# Editing a minibinder against a HicB-like antitoxin

The starting design is a 66-residue minibinder that rests its second and third helices against a bacterial HicB-like antitoxin domain-containing protein. Every structure here is a computed model, and every outcome is a prediction drawn from such models, not a measurement.

Target: MANYIAVVHKASKTDFGVSFPDFPGCITAGQTVDEAKDLAQEALALHVKGMIEDGDEMPAPSKLEDIMADADYADVIAYLVVSIPDTKPRTVRINITVPEMTLKQIDAAAKKRGMSRSSFLVHLAQNAIHSDHSQPSA

Starting binder: MTLEEIFEVIREAREELKGKPPPKPDWEVYLIVEERLPELSNRELSIAMILFYREMKREKRAEAKQ

In silico complex, binder last:
Amino acid sequence: MANYIAVVHKASKTDFGVSFPDFPGCITAGQTVDEAKDLAQEALALHVKGMIEDGDEMPAPSKLEDIMADADYADVIAYLVVSIPDTKPRTVRINITVPEMTLKQIDAAAKKRGMSRSSFLVHLAQNAIHSDHSQPSA
Amino acid sequence: MTLEEIFEVIREAREELKGKPPPKPDWEVYLIVEERLPELSNRELSIAMILFYREMKREKRAEAKQ
């Protein structure tokens, strides 16, 4: 579980807005702080689920003191700590058979990119999977 | 109201804020869209915002591959 900082926004006539500095576009609001907190947990879970499905890496959590110093958050009335839901994908070990020369080529290409063999292979497979679902460019 | 109609309102709100420092893009966009689409609940608007930003990221990723 990782903990991220949420910021609470309030003007005199608005609901309690909640945004996440580490997750642009992850925003919600509630009529009470309790509702806003509950909806913020739902929003983060949905946002993270979408990031995992799209192959995005989770950002490192920002430190509260850095957020407090940021002028973009000057209107904040409160800070919350919100945990990522326990939906971490499992890593599975597999064994594959690869021709010797092909393996050498894979390792050389991975090294050029600063990646491990496994990271390189997973990256290529994910790109191929996404390309199969993408529209051809015009 | 369709998701695409909601996305257009979100897009318009983001455009209006682009030249105004200092931006608070998520919350300020949220407030503009809420004002223009008062029929949306907070949950519905939150989901729409998340989906919009996800679609933007997908579009940028597709453009980079071109």

Residues belong to the binder unless marked as the target's. On helix 2, Trp27 and Tyr30 cover the target strand bearing Ile27 and Ala29. On helix 3, Ile50 meets the target's Ala43, Leu46 and His47, while Arg54, Lys57, Arg58 and Arg61 face an acidic patch formed by target Glu53, Asp54 and Asp56.

Each mutant is made from and compared with the current lead, initially the starting design. Edits carry forward only when a mutant takes the lead.

## The acidic patch and the strand face

Mutant 1 has proline in place of Asp26, asparagine in place of Lys57 and leucine in place of Arg61. Asp26 hydrogen-bonds to the target's Gly25 backbone, and both basic residues pair with target Asp56. How do these edits rate for binding?

Prediction: Very harmful, most likely. Pro26 touches target Gly25 without the hydrogen bond, and the salt bridges to target Asp56 disappear. Losing these polar links probably explains the drop.

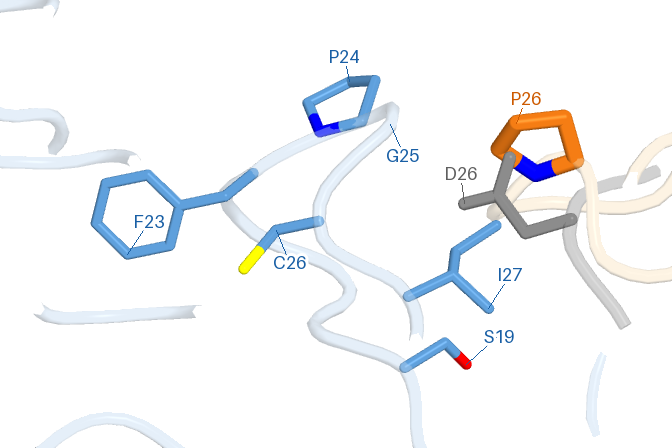
Proline (orange) in place of Asp26 (gray), with target residues including Pro24, Gly25 and Ile27 (blue). The close-ups each come from a single predicted structure, whose polar contacts are dashed; some don't hold up in repeat predictions, and the text doesn't count them.

Mutant 2 has leucine in place of Tyr30, arginine in place of Glu34 and phenylalanine in place of Arg61. The originals respectively cover target Ile27 to Ala29, sit near target Asp15 and pair with target Asp56. What happens to binding?

Prediction: It probably deteriorates. Arg34 pairs with target Asp15, and Phe61 finds a patch around target Phe120, but Leu30 and Trp27 lose target Ala29. The gains apparently cannot replace the strand packing and Arg61's salt bridge.

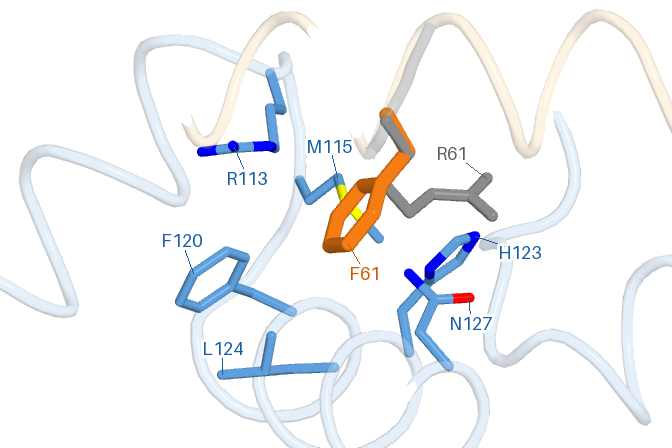
Phenylalanine in place of Arg61 near target Arg113, Phe120 and His123, with the old binder overlaid on the new pose.

Mutant 3 has isoleucine in place of Leu31, lysine in place of Asn42 and aspartate in place of Arg43. Leu31 touches target Thr14, Asn42 hydrogen-bonds to target Asp15 and Ala29, and Arg43 pairs with target Glu42. Is this favourable or unfavourable?

Prediction: Unfavourable. The hydrogen bonds and salt bridge vanish, and Ile31 makes no lasting contact. Asp43 may also be repelled by target Glu42.

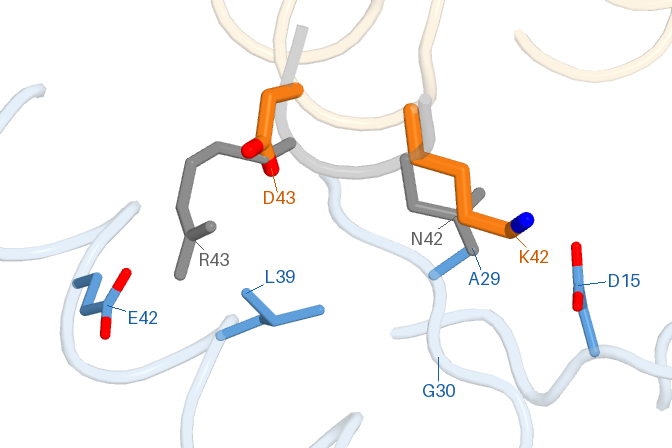
Lysine in place of Asn42 and aspartate in place of Arg43, near target Asp15, Ala29 and Glu42.

Mutant 4 has tryptophan in place of both Tyr53 and Arg61, and leucine in place of Arg54. Tyr53 rests on target Pro24 and Gly25, and the arginines engage the acidic patch. How does this set rate?

Prediction: Harmful, most likely. Trp53 hydrogen-bonds to the target's Pro24 backbone and Trp61 reaches target Phe120, but positions 54 and 61 give up their salt bridges. Added bulk seems a poor substitute for matching charge.

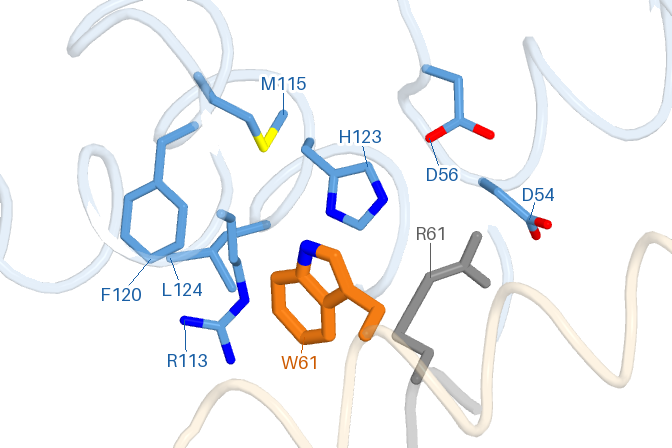
Tryptophan in place of Arg61, with target Asp56, Arg113 and Phe120.

Mutant 5 has phenylalanine in place of Leu31, tyrosine in place of Arg43 and isoleucine in place of Met49. The originals contact the target's Thr14, Glu42 and Ile27 respectively. What happens to binding?

Prediction: It probably deteriorates sharply. Tyr43 hydrogen-bonds to target Glu42, and Phe31 meets target His9 and Ala11, but the binder shifts and Trp27 leaves target Gly17, Ile27 and Ala29. Unseating that ring is a plausible cause.

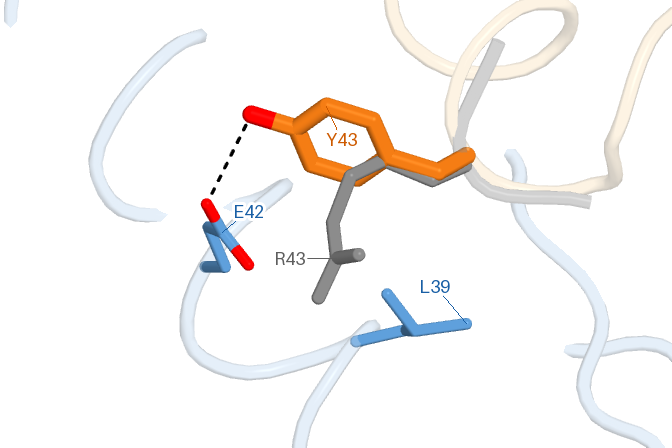
Tyrosine in place of Arg43, beside target Leu39 and Glu42.

Mutant 6 has tyrosine in place of Arg54, leucine in place of Lys57 and glutamine in place of Arg58. All the originals form salt bridges with the acidic patch. Is this favourable or unfavourable?

Prediction: Strongly unfavourable. The binder cannot be placed reliably, so its new contacts are unknown. The loss of positive charge is a reasonable suspect.

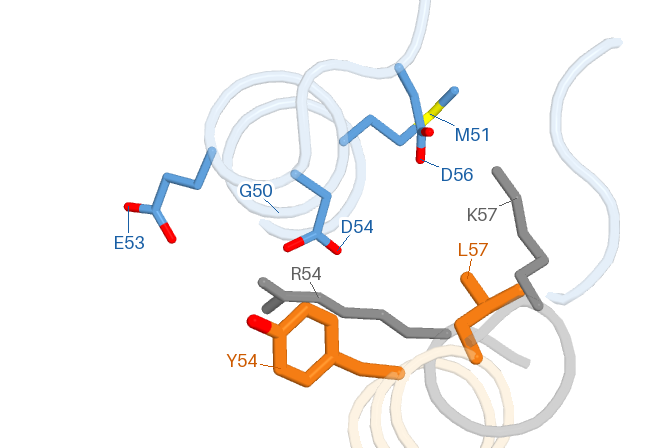
Tyrosine in place of Arg54 and leucine in place of Lys57, with target Glu53, Asp54 and Asp56.

Mutant 7 has glutamine in place of Lys24, lysine in place of Arg54 and arginine in place of Lys57. Lys24, in the loop before helix 2, touches target Asp75, while the others pair with the acidic patch. How do these edits rate?

Prediction: Beneficial, most likely. Gln24 lies against target His9 and Tyr73 and hydrogen-bonds to the target's Asp72 backbone. Lys54 and Arg57 still form salt bridges, and Arg57 adds a hydrogen bond to target His47. Gaining polar contacts while preserving helix 3's charge may explain the improvement. This mutant becomes the current lead, with all three edits carried forward.

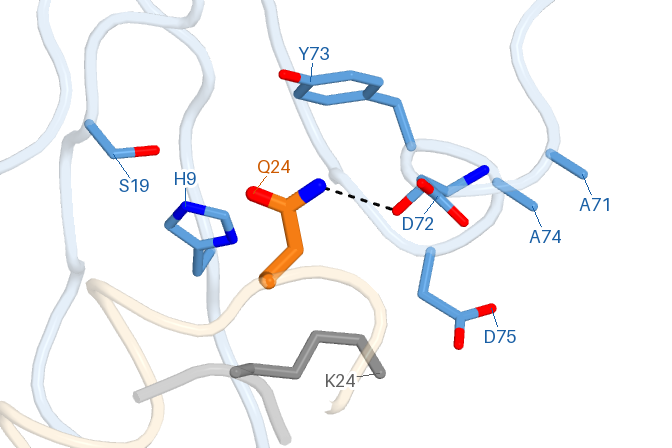
Glutamine in place of Lys24, among target His9, Asp72, Tyr73 and Asp75.

## The nonpolar centre

Mutant 8 has methionine in place of Ile50, aspartate in place of Arg57 and glutamate in place of Lys65. Ile50 contacts target Ala43, Leu46 and His47, Arg57 pairs with target Asp56, and Lys65 has no regular partner. What happens to binding?

Prediction: It probably falls steeply. Met50 misses target Ala43, and Asp57 disengages, plausibly repelled by the acidic patch. A new salt bridge from Glu65 to target Arg113 appears insufficient to compensate.

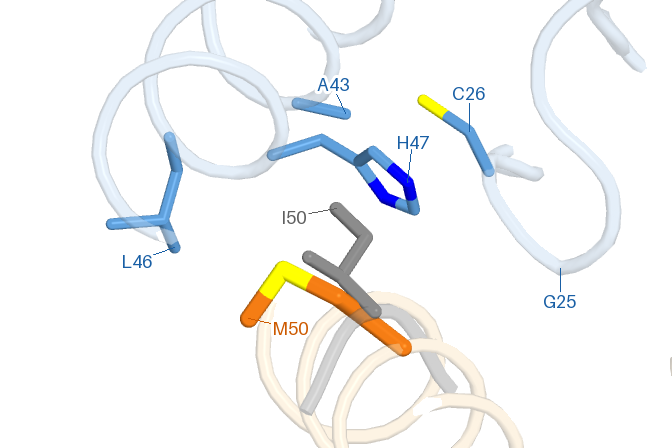
Methionine in place of Ile50, against target Ala43, Leu46 and His47.

Mutant 9 has valine in place of both Gln24 and Ile50, and lysine in place of Arg58. The originals' partners include target Asp72, Ala43 and Asp54 respectively. Is this favourable or unfavourable?

Prediction: Strongly unfavourable. Val24 loses its hold, Val50 misses target Ala43, and Lys58 touches target Asp54 without a salt bridge. Shorter reach may matter at any of these sites.

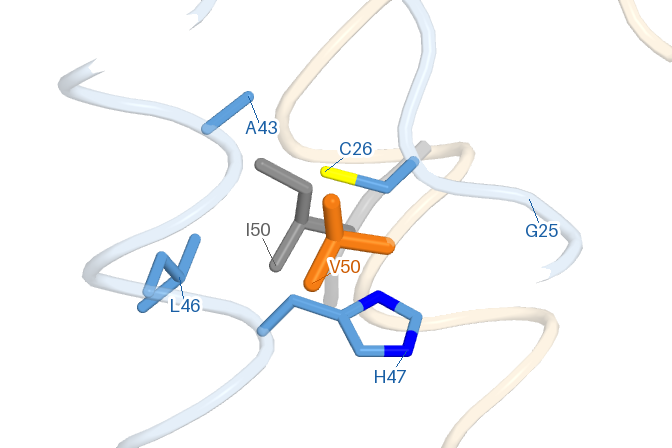
Valine in place of Ile50, near target Ala43, Leu46 and His47.

Mutant 10 has tyrosine in place of Trp27, arginine in place of Glu34 and leucine in place of Ile50. Trp27 spans target His9, Thr14, Gly17, Ile27 and Ala29, Glu34 lies near target Asp15, and Ile50 meets the target helix. How does this set rate?

Prediction: Very harmful, most likely. Tyr27 hydrogen-bonds to the target's Ala11 backbone but loses target Thr14 and Ala29, and Arg34 finds no partner. Leu50 also misses target Ala43, suggesting that shape matters here as well as hydrophobicity.

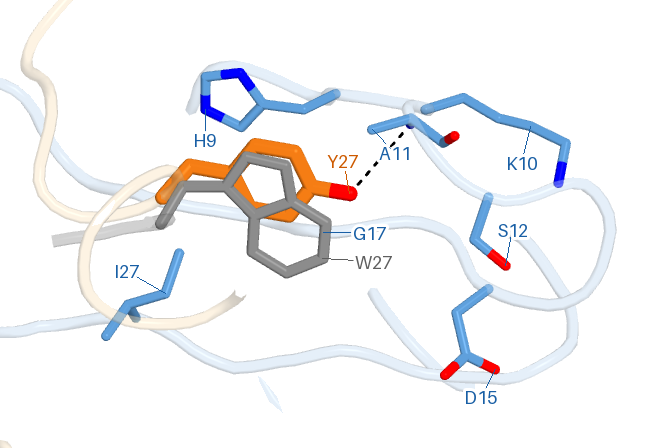
Tyrosine in place of Trp27, with target His9, Ala11, Gly17 and Ile27.

Mutant 11 has leucine in place of both Tyr30 and Met49, and glutamine in place of Arg58. Tyr30 and Met49 share target Ile27, while Arg58 pairs with target Asp54. What happens to binding?

Prediction: It probably weakens greatly. Leu30 retains its strand contacts, but Leu49 only grazes the target. Gln58 hydrogen-bonds to target Asp54, which loses its salt bridges to positions 58 and 61. Looser packing and weaker charge attraction could both contribute.

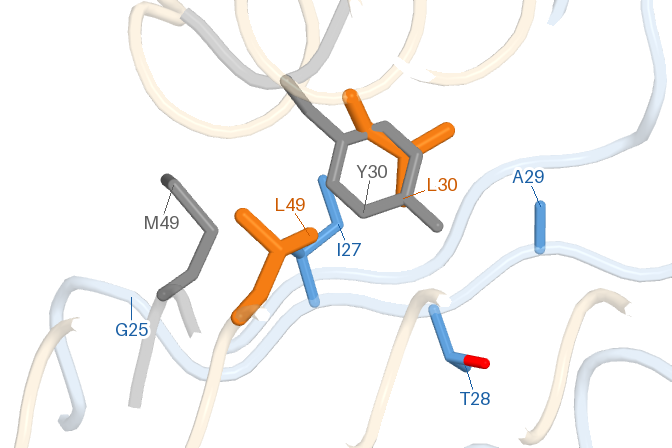
Leucine in place of Tyr30 and Met49, beside target Gly25, Ile27, Thr28 and Ala29.

Mutant 12 has threonine in place of Trp27, valine in place of Ile50 and leucine in place of Arg57. The originals engage the target's strand face, helix and acidic patch respectively. Is this favourable or unfavourable?

Prediction: Strongly unfavourable. Thr27 reaches only target Ile27, Val50 again misses target Ala43, and Leu57 makes no lasting contact. The interface seems thinned in all these regions at once.

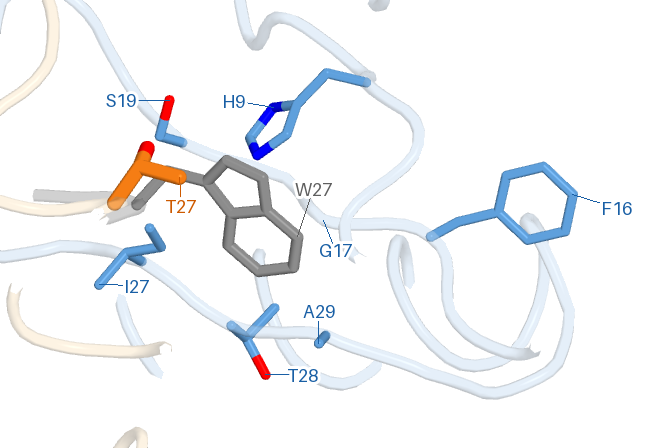
Threonine in place of Trp27, with target His9, Gly17, Ile27 and Ala29.

Mutant 13 has tyrosine in place of Ser46, threonine in place of Met49 and glutamate in place of Lys65. Ser46 hydrogen-bonds to the backbone of target Ile27, Met49 leans on that residue, and Lys65 is free. How do these edits rate?

Prediction: Very harmful, most likely. Tyr46 bonds to target Glu42 instead, Thr49 touches target Gly25, and Glu65 meets target Arg113. Losing the grip on target Ile27 probably outweighs these additions.

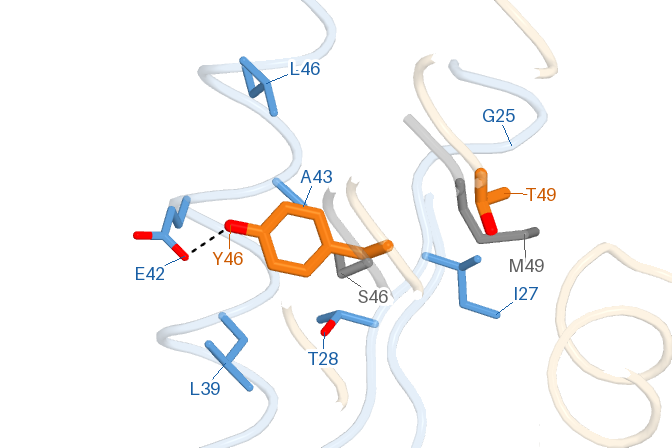
Tyrosine in place of Ser46 and threonine in place of Met49, near target Gly25, Ile27, Thr28 and Glu42.

## The target's loops and strand edge

Mutant 14 has phenylalanine in place of both Asp26 and Leu31, and methionine in place of Arg43. The originals contact target Gly25, Thr14 and Glu42 respectively. What happens to binding?

Prediction: It probably deteriorates sharply. Phe26 covers target Pro24, Gly25 and Ile27 without the backbone hydrogen bond, Phe31 moves to target Ala11, and Met43 cannot form a salt bridge. Nonpolar surface apparently fails to replace the polar links.

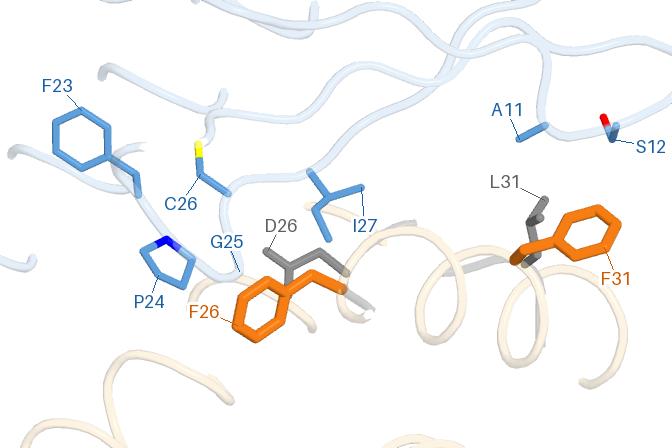
Phenylalanine in place of Asp26 and Leu31, with target Ala11, Pro24, Gly25 and Ile27.

Mutant 15 has aspartate in place of both Gln24 and Lys65, and leucine in place of Arg61. Gln24 bonds to the target's Asp72 backbone, Lys65 is free, and Arg61 pairs with target Asp54. Is this favourable or unfavourable?

Prediction: Strongly unfavourable. Asp24 switches its hydrogen bonding to target His9 and Ser19, while Leu61 and Asp65 have no stable partners. Making helix 3 less positive near the acidic patch may be the main cost.

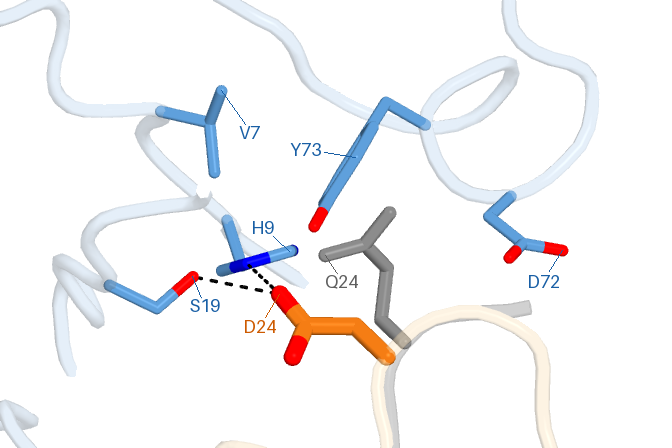
Aspartate in place of Gln24, among target His9, Ser19, Asp72 and Tyr73.

Mutant 16 has lysine in place of Glu34, aspartate in place of Ser46 and tyrosine in place of Lys65. Glu34 neighbours target Asp15, Ser46 bonds to the target's Ile27 backbone, and Lys65 is unengaged. How does this set rate?

Prediction: Very harmful, most likely. Lys34 pairs with target Asp15 and Tyr65 touches target Leu124, but Gln24 loses target Asp72 and Tyr73. Asp46 bonds to target Thr28 and drops the backbone link, and partly burying its charge may be costly.

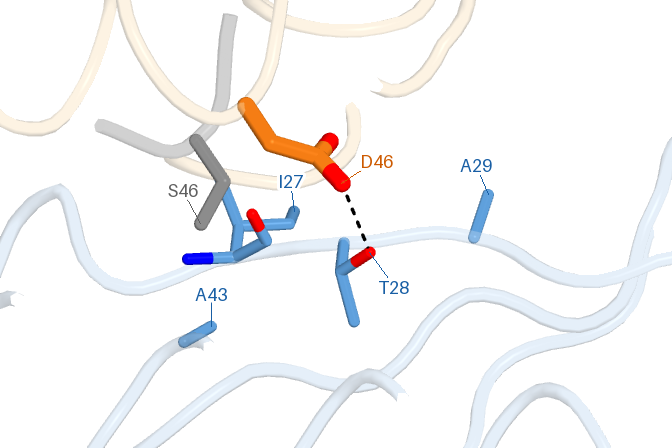
Aspartate in place of Ser46, beside target Ile27, Thr28 and Ala29.

Mutant 17 has serine in place of Leu31, aspartate in place of Arg43 and arginine in place of Lys65. Leu31 touches target Thr14, Arg43 contacts target Leu39 and Glu42, and Lys65 is free. What happens to binding?

Prediction: It probably falls steeply. Ser31 loses contact, Asp43 and Arg65 merely brush the target, and Asn42 loses its bond to target Asp15. As in mutant 3, an acid facing target Glu42 is a likely liability.

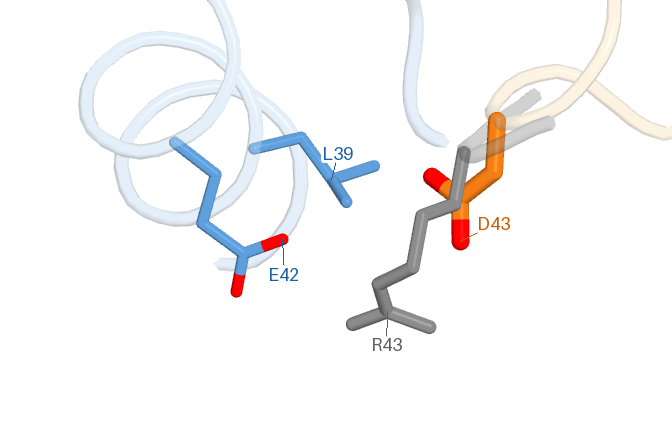
Aspartate in place of Arg43, near target Leu39 and Glu42.

Mutant 18 has glycine in place of Pro23, aspartate in place of Gln24 and alanine in place of Met49. Both loop residues contact target Asp72, and Met49 rests on target Ile27. Is this favourable or unfavourable?

Prediction: Unfavourable. The loop hydrogen-bonds to target His9, Ser19 and Asp72, but Ala49 scarcely reaches the target and Trp27 loses target Ile27 and Ala29. The lost central packing seems to count for more.

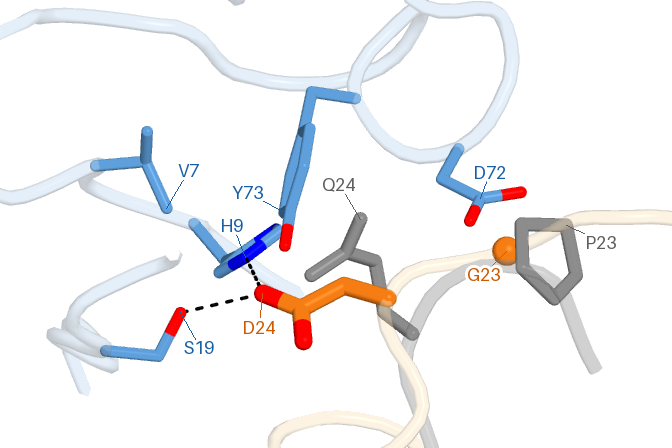
Aspartate in place of Gln24 and glycine in place of Pro23, with target His9, Ser19 and Asp72.

Mutant 19 has phenylalanine in place of Tyr30, alanine in place of Tyr53 and leucine in place of Glu63. Tyr30 covers target Ile27 to Ala29, Tyr53 touches target Pro24 and Gly25, and Glu63 has no regular partner. How do these edits rate?

Prediction: Beneficial, most likely. Phe30 preserves the strand contacts, Ala53 keeps target Gly25, and Leu63 stays unengaged. Ser46 gains a hydrogen bond to target Thr28, and Ile50 reaches target Cys26. Less bulk may let helix 3 settle closer, though no edit can be credited alone. This mutant becomes the current lead.

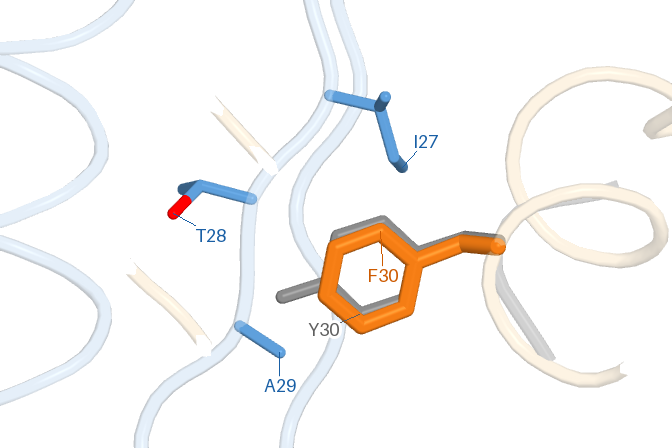
Phenylalanine in place of Tyr30, against target Ile27, Thr28 and Ala29.

## The whole interface

Mutant 19 is the best design overall, predicted to bind far better than the start. It combines Gln24, Lys54 and Arg57 from mutant 7 with Phe30, Ala53 and Leu63, and its interface is modelled with confidence.

Final binder: MTLEEIFEVIREAREELKGKPPPQPDWEVFLIVEERLPELSNRELSIAMILFAKEMRREKRALAKQ

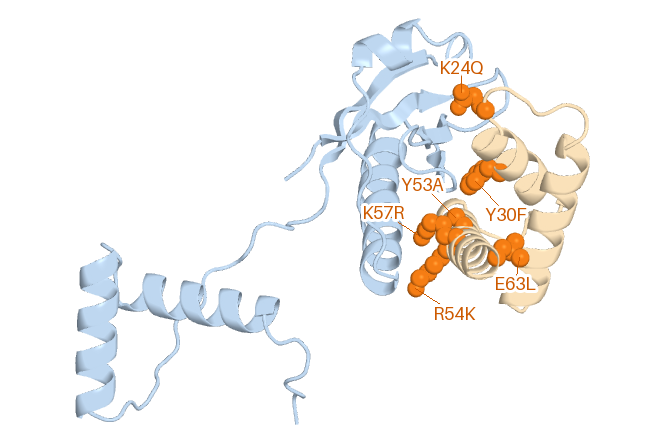
The final complex, with the target pale blue, the binder pale orange and side chains that differ from the start as orange spheres.

Because edits always come in groups, preferences at single positions are inferences. At the centre, the predictions favour tryptophan at 27 and an aromatic ring at 30 over the target's strands, methionine at 49 against target Ile27, and isoleucine at 50 reaching target Ala43. Position 53 can be small.

Around that centre, they favour Gln24, Asp26, Asn42 and Ser46, each hydrogen-bonding to target backbone. They also favour arginine at 43 opposite target Glu42, and basic residues at 54, 57, 58 and 61 along the acidic patch.

The predictions weigh against removing or reversing those charges, shrinking Trp27 or Met49, reshaping Ile50, and putting bulk or charge at 46. New contacts near target Arg113, or a salt bridge to target Asp15, bring no predicted gain when they accompany losses in the main interface.